# Redesigning a minibinder for a DUF1474 family protein

A lone phenylalanine sits among the leucines, isoleucines and polar side chains of a helical site on our target, a DUF1474 family protein from Macrococcus bohemicus.

Target sequence: MNIKFEVDSIQAEFDFILGKLNRLKDGSKDFEDEYFSENYIPTSKDIEKFKYEYSHAKRMIESHNELLEKYLGEIKELNTKLSIINKTLWDKEKTDAPNSPKLTDASVQEE

Starting 84-residue minibinder: SFSDDEILTLEEIEELIAEAAEMIENGADKDKTIAFLIRILNKTNKFLIDVLENPDDENADEKLDEAIALIRSIFKLLHKAFNQ

This is the structural model for those sequences.
């Protein structure tokens, strides 16, 4: 296993996903500013405008949630890759160390 | 390993990162340092996953920003360890 290559690959995927998460966060703030801004006294005109925009706002929230779930899934897959690398490194450490003649099968520890 | 399911706190992750940085500064074994950093990265990513699964948490935004910063710090140390 080329650990440096794997780390570089995972870092590139993290940077890409983290950039998308930041843009999703920015989009959520823009949505809040657009629909729930500091309009302290909504007029009947404001309320009527929102009625016309409601289905668009709803679709924006749905799209946000879909993207969040997608990015969460991608991060979980990266975590699986990290767990495999971590296990591989840990198993290699056990192989190098368990060849020590000091360990016997008298305890519950096995190599 | 122990406590693979355990979610570390930010403070615990920061302490582990500081330990790894000290290993590099002191010239610890390269392969052991890299293995330790990858273990910390794996734990930090689990913290990030937990943050993303709990968006209603009052501190979710702060925790997200911190998790991202910690992940980037760990990659910095990994590259430093590779170049030892």

That phenylalanine, target Phe14, lay where two binder helices met. Binder helix 2 ran along the target from Leu72 to Leu89, and helix 3 covered the stretch from Ile3 to Lys25. All structures here were modelled, and all binding effects were predicted from them, not measured. Each variant was compared with its parent, the best design so far, and swaps always refer to the binder.

1. A35W+I38L+E53W changed three helix 2 residues: Ala35 had rested on target Leu89, Ile38 on target Ile85 and Asn86, and Glu53 had touched target Leu72 and paired with Lys76. Predicted binding was severely impaired. No reliable pose emerged, so contacts could not say which swap was responsible.

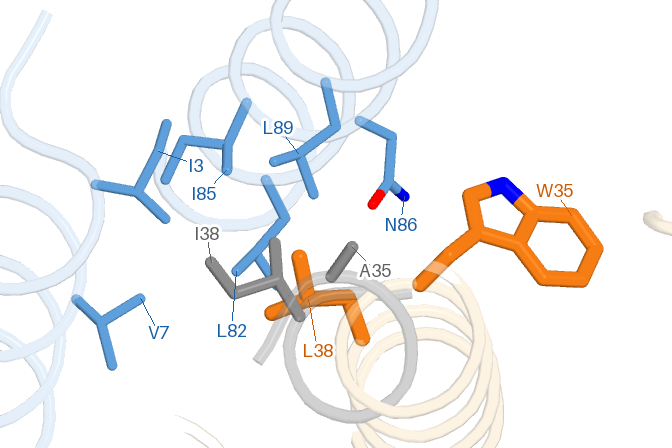
I38L and A35W near target Ile85, Asn86 and Leu89, with old side chains in gray, new ones in orange and target residues in blue. Dashes in these pictures mark polar contacts in a single prediction; some don't hold up in repeat predictions, and the text doesn't count them.

2. H79N replaced a helix 3 histidine that hydrogen-bonded to target Gln11. With this swap, the modelled complex was tighter, and the variant became the parent. The asparagine only grazed target Asp8 and Gln11, and two contacts elsewhere disappeared, leaving the gain unexplained.

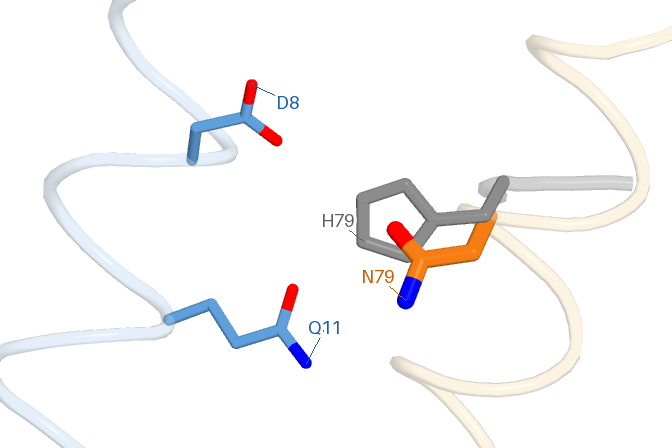
H79N beside target Asp8 and Gln11.

3. R39H+L64E+F75Y altered binder Arg39 and Leu64, which brushed target Asn86 and Lys25 respectively, and binder Phe75, which lay against target Ile10, Gln11 and Phe14. The trio seemed to leave predicted affinity intact and was not kept. The pose shifted, with hydrogen bonds from the histidine to target Asn86 and the tyrosine to Asp8, and a salt bridge from the glutamate to Lys25. Lost hydrophobic packing may have offset these links.

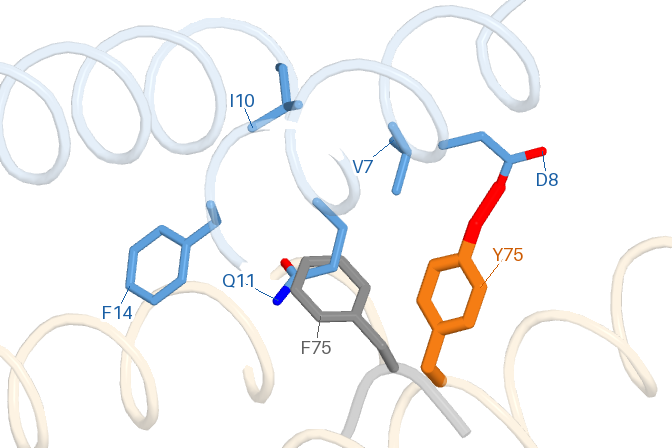
F75Y among target Asp8, Ile10, Gln11 and Phe14.

4. R39Y+D65A+F75W revisited binder Arg39 and Phe75 and replaced Asp65, the salt-bridge partner of target Lys25. Computed affinity fell far below the parent's. The tyrosine only skimmed target Asn86, the alanine made no lasting contact, and the tryptophan met target Val7 and Gln11 but missed Ile10 and Phe14. Both the lost charge pair and the bulkier ring may have contributed.

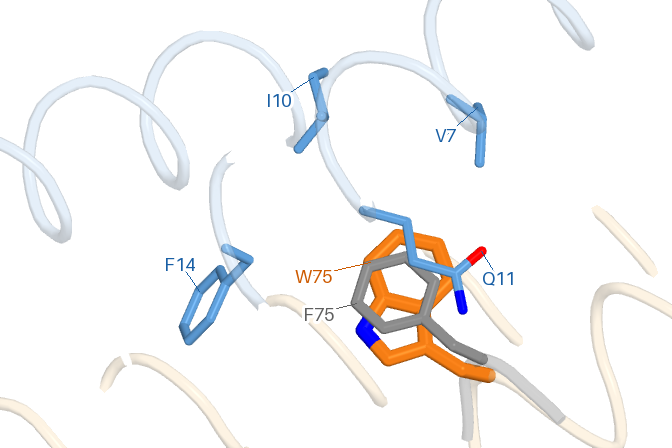
F75W with target Val7, Ile10, Gln11 and Phe14.

5. L48T changed a helix 2 leucine that leaned on target Ile75. According to the model, it likely diminished binding greatly. Threonine, shorter and more polar, hardly reached Ile75, suggesting that leucine had filled hydrophobic space at the interface or supported the binder's own helix.

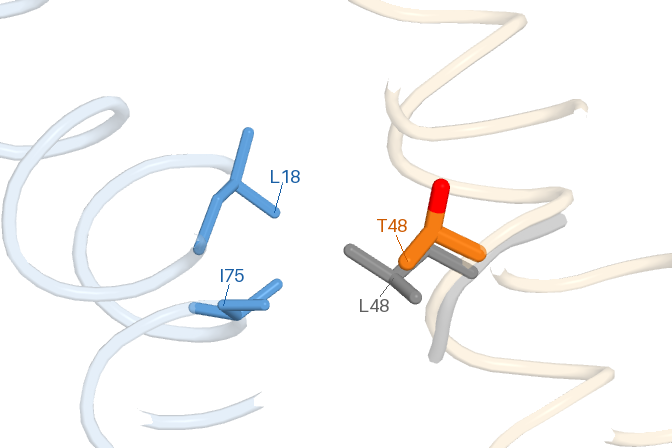
L48T near target Leu18 and Ile75.

6. L52R put a charge in helix 2 where leucine had touched target Leu21 and Leu72. Engagement was predicted to be preserved, and the parent stayed. Arginine lay against target Leu68 and Leu72, its long carbon stem perhaps standing in for leucine.

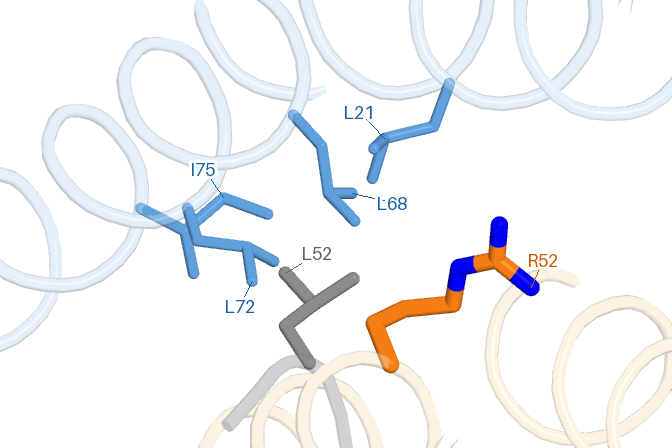
L52R with target Leu21, Leu68 and Leu72.

7. N42Q+K46L+N79H restored the binder's histidine near target Gln11 and changed two helix 2 residues. Asn42 had touched target Leu82 and hydrogen-bonded to Ser83, while Lys46 had rested on target Asn79. Predicted binding improved, making this the new parent. Glutamine kept the old partners and added packing and backbone hydrogen bonds with target Asn79, which the leucine only grazed. The histidine regained its bond to Gln11. Glutamine's extra reach plausibly helped, though it was never tested alone.

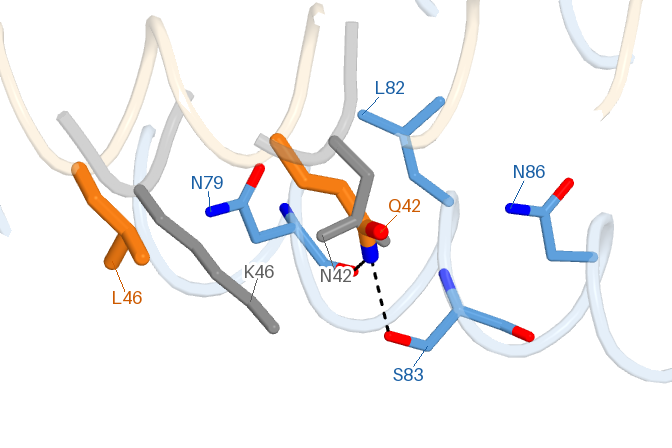
N42Q and K46L beside target Asn79, Leu82 and Ser83.

8. I68M replaced a helix 3 isoleucine that sat on target Leu18. The modelled complex was about as tight as before, so the swap was dropped. Methionine reached target Leu21 and Asn22 as well, but the cost of ordering a flexible chain may have cancelled any benefit.

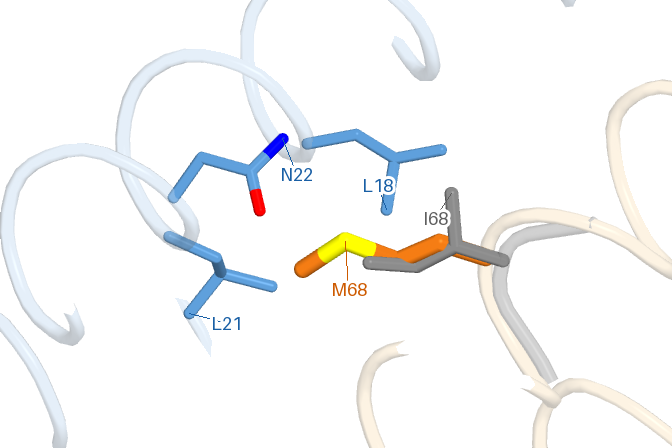
I68M with target Leu18, Leu21 and Asn22.

9. A35R lengthened a helix 2 residue whose backbone hydrogen-bonded to target Asn86. It appeared to leave computed affinity intact, and the parent stood. Arginine added packing against target Asn86, Leu89 and Trp90 and a salt bridge to Glu93. Losses elsewhere, including the pairing of binder Arg72 with target Asp15, may have balanced this.

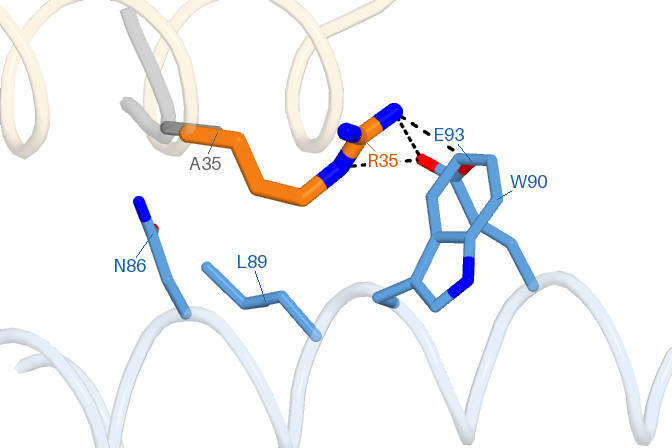
A35R near target Asn86, Leu89, Trp90 and Glu93.

10. I49F+R72K+F75K spanned both helices. Binder Ile49 had contacted target Leu72, Ile75 and Lys76, binder Arg72 had paired with target Asp15, and binder Phe75 had nestled among target Val7, Ile10, Gln11 and Phe14. Predicted affinity dropped steeply. The new phenylalanine missed Ile75, binder Lys72 found no steady partner, and binder Lys75 took over Asp15 while keeping only Gln11 of the ring's neighbours. A salt bridge was probably poor compensation for uncovering a hydrophobic patch.

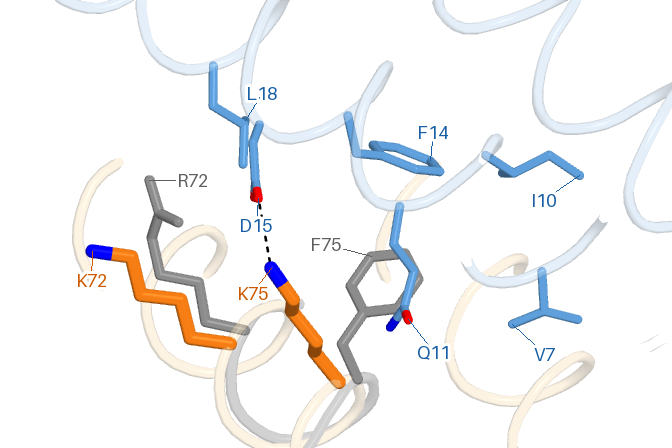
F75K and R72K with target Gln11, Phe14 and Asp15.

11. R39H+E53L+F75T replaced the same ring, along with binder Arg39, which brushed target Asn86, and binder Glu53, which paired with target Lys76. The model indicated much weaker binding. Histidine and leucine made only glancing contacts, and threonine touched just target Gln11. Lost ring packing and lost salt bridges were both plausible causes.

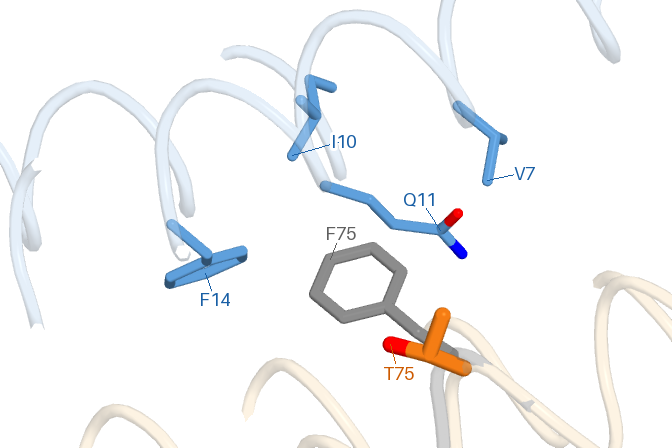
F75T facing target Val7, Ile10, Gln11 and Phe14.

12. L41K+Q42E+L48V altered the middle of helix 2. Leu41 had touched target Leu82, Gln42 had held target Asn79, Leu82 and Ser83, and Leu48 had met target Phe14 and Ile75. Engagement was expected to be badly impaired. Lysine and glutamate kept their predecessors' partners, with altered hydrogen bonding for glutamate, but valine lost Phe14 and scarcely reached Ile75. This echoed L48T, hinting that short, branched side chains suited position 48 poorly.

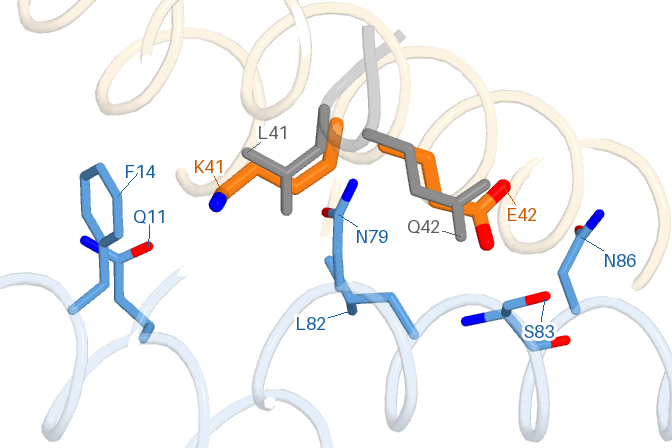
Q42E and L41K near target Asn79, Leu82 and Ser83.

13. A35R+N45M+F82L combined the earlier swap beside target Asn86 with two others. Binder Asn45 had touched target Ile75 and hydrogen-bonded to Asn79, and binder Phe82 had covered target Ile3, Lys4 and Val7. Modelled binding improved, and all three were carried forward. Arginine paired with target Glu93, methionine gave up the hydrogen bond but reached target Phe14, and leucine kept Lys4 and Val7. Since A35R alone had been neutral, hydrophobic packing by methionine was an appealing explanation, though not an isolated one.

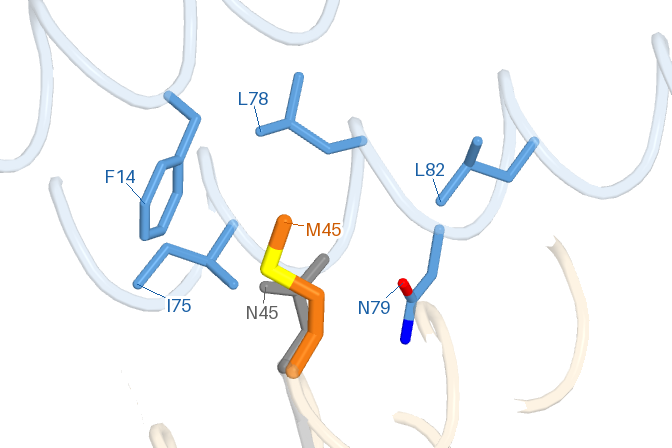
N45M among target Phe14, Ile75, Leu78 and Asn79.

14. L41M+F75S+L82D changed the binder's leucine on target Leu82, its ring on the patch around target Ile10, and its own Leu82, which touched target Lys4 and Val7. The predicted complex was far weaker. Methionine held its contact, but serine reached only target Gln11 and aspartate merely skimmed Lys4. Stripping two hydrophobic groups from helix 3 probably did the damage.

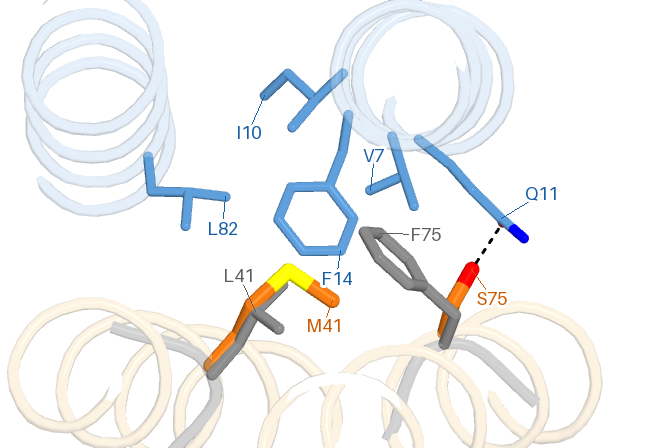
F75S and L41M with target Val7, Gln11, Phe14 and Leu82.

15. F2Y+L52M+F75L involved binder Phe2, a loop residue without a steady target partner, Leu52, which touched target Leu72, and the Phe75 ring again. The set seemed to diminish predicted affinity. Tyrosine stayed unengaged and methionine added target Leu21, while leucine retained only target Gln11. Hydrophobicity without the ring's reach was apparently not enough.

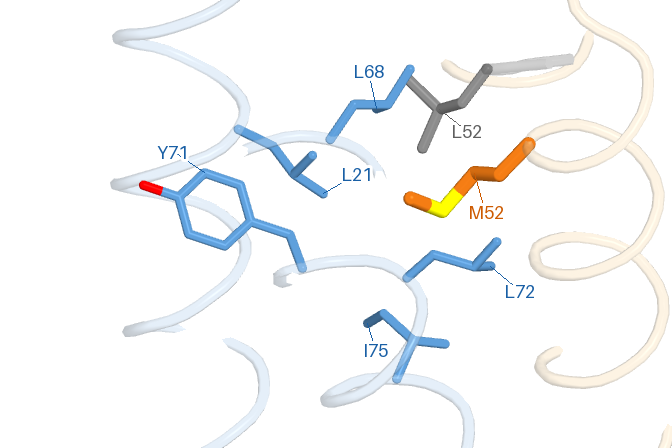
L52M near target Leu21, Leu68 and Leu72.

16. L52V+L82Q+N83E changed binder Leu52, on target Leu72, and two residues late in helix 3: Leu82, on target Lys4 and Val7, and Asn83, hydrogen-bonded to that lysine. Computed affinity stayed level, and the parent was retained. Valine touched target Leu68 and Leu72, glutamine kept Lys4, and glutamate had no stable partner. These edges of the interface appeared forgiving.

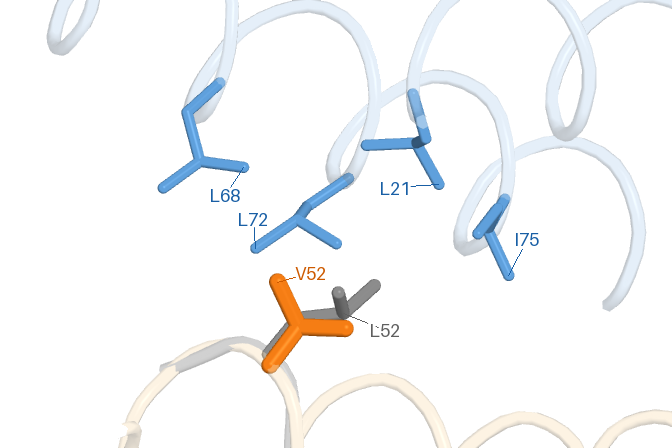
L52V with target Leu21, Leu68 and Leu72.

17. L41E placed an acid in helix 2 where leucine had met target Leu82. By the model's account, it likely had no effect on binding, and it was not adopted. Glutamate still lay against Leu82, perhaps using its carbon stem while its charge faced water.

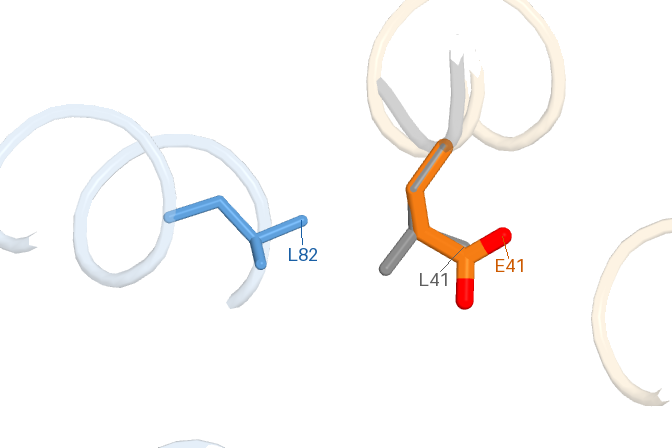
L41E beside target Leu82.

18. L46S+I49M+H79Y replaced binder Leu46, which grazed target Asn79, binder Ile49, on target Leu72, Ile75 and Lys76, and binder His79, hydrogen-bonded to target Asp8 and Gln11. Engagement was predicted to be preserved, leaving the parent in place. Each newcomer kept the old partners, which probably explained the tie. Tyrosine also reached target Val7, while binder Phe75 lost target Phe14.

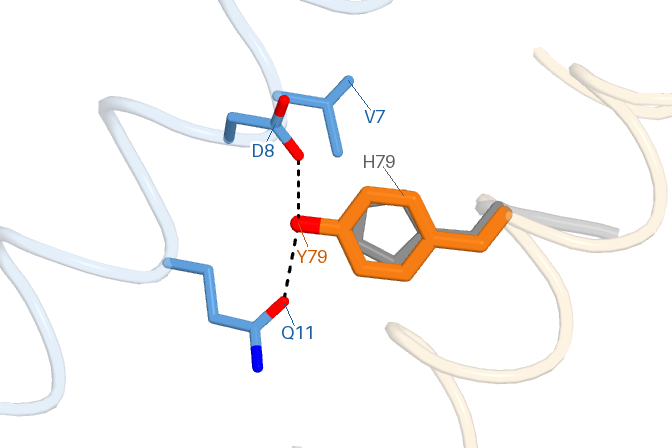
H79Y with target Val7, Asp8 and Gln11.

The best design overall was variant 13, carrying A35R+N42Q+N45M+K46L+F82L relative to the start. It was predicted to bind far better than the starting design, with a confidently modelled interface.

Final sequence: SFSDDEILTLEEIEELIAEAAEMIENGADKDKTIRFLIRILQKTMLFLIDVLENPDDENADEKLDEAIALIRSIFKLLHKALNQ

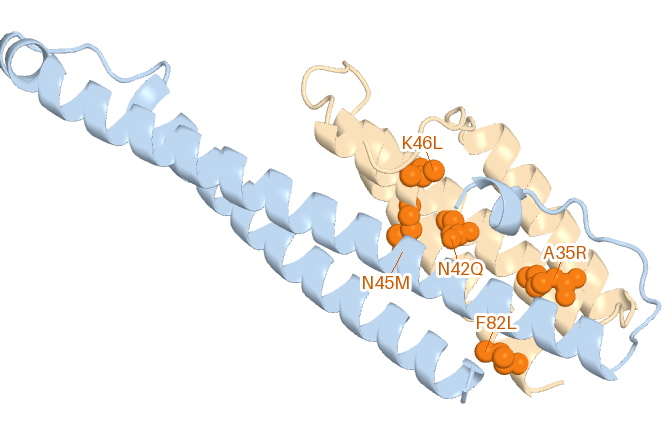
The final complex, with the target in pale blue, the binder in pale orange and side chains that differ from the start as orange spheres.

For this target, the predictions favored hydrophobic cover around Phe14, supplied by binder Met45, Leu48, Ile71 and Phe75. Leucine at 48 had the most direct support, since a single swap there was very costly. Phenylalanine at 75 also spanned target Val7, Ile10 and Gln11. It was never swapped alone, but every variant replacing it fared worse except the one with tyrosine.

Around that core, the favored design used Gln42 to hydrogen-bond with target Asn79 and Ser83, and Arg35 and Arg72 to pair with target Glu93 and Asp15. Binder positions 41, 52, 68 and 79 had some latitude, and extra contacts alone did not ensure a predicted gain. The predictions argued against short, branched residues at 48, and against small, charged, aliphatic or oversized replacements for the ring at 75.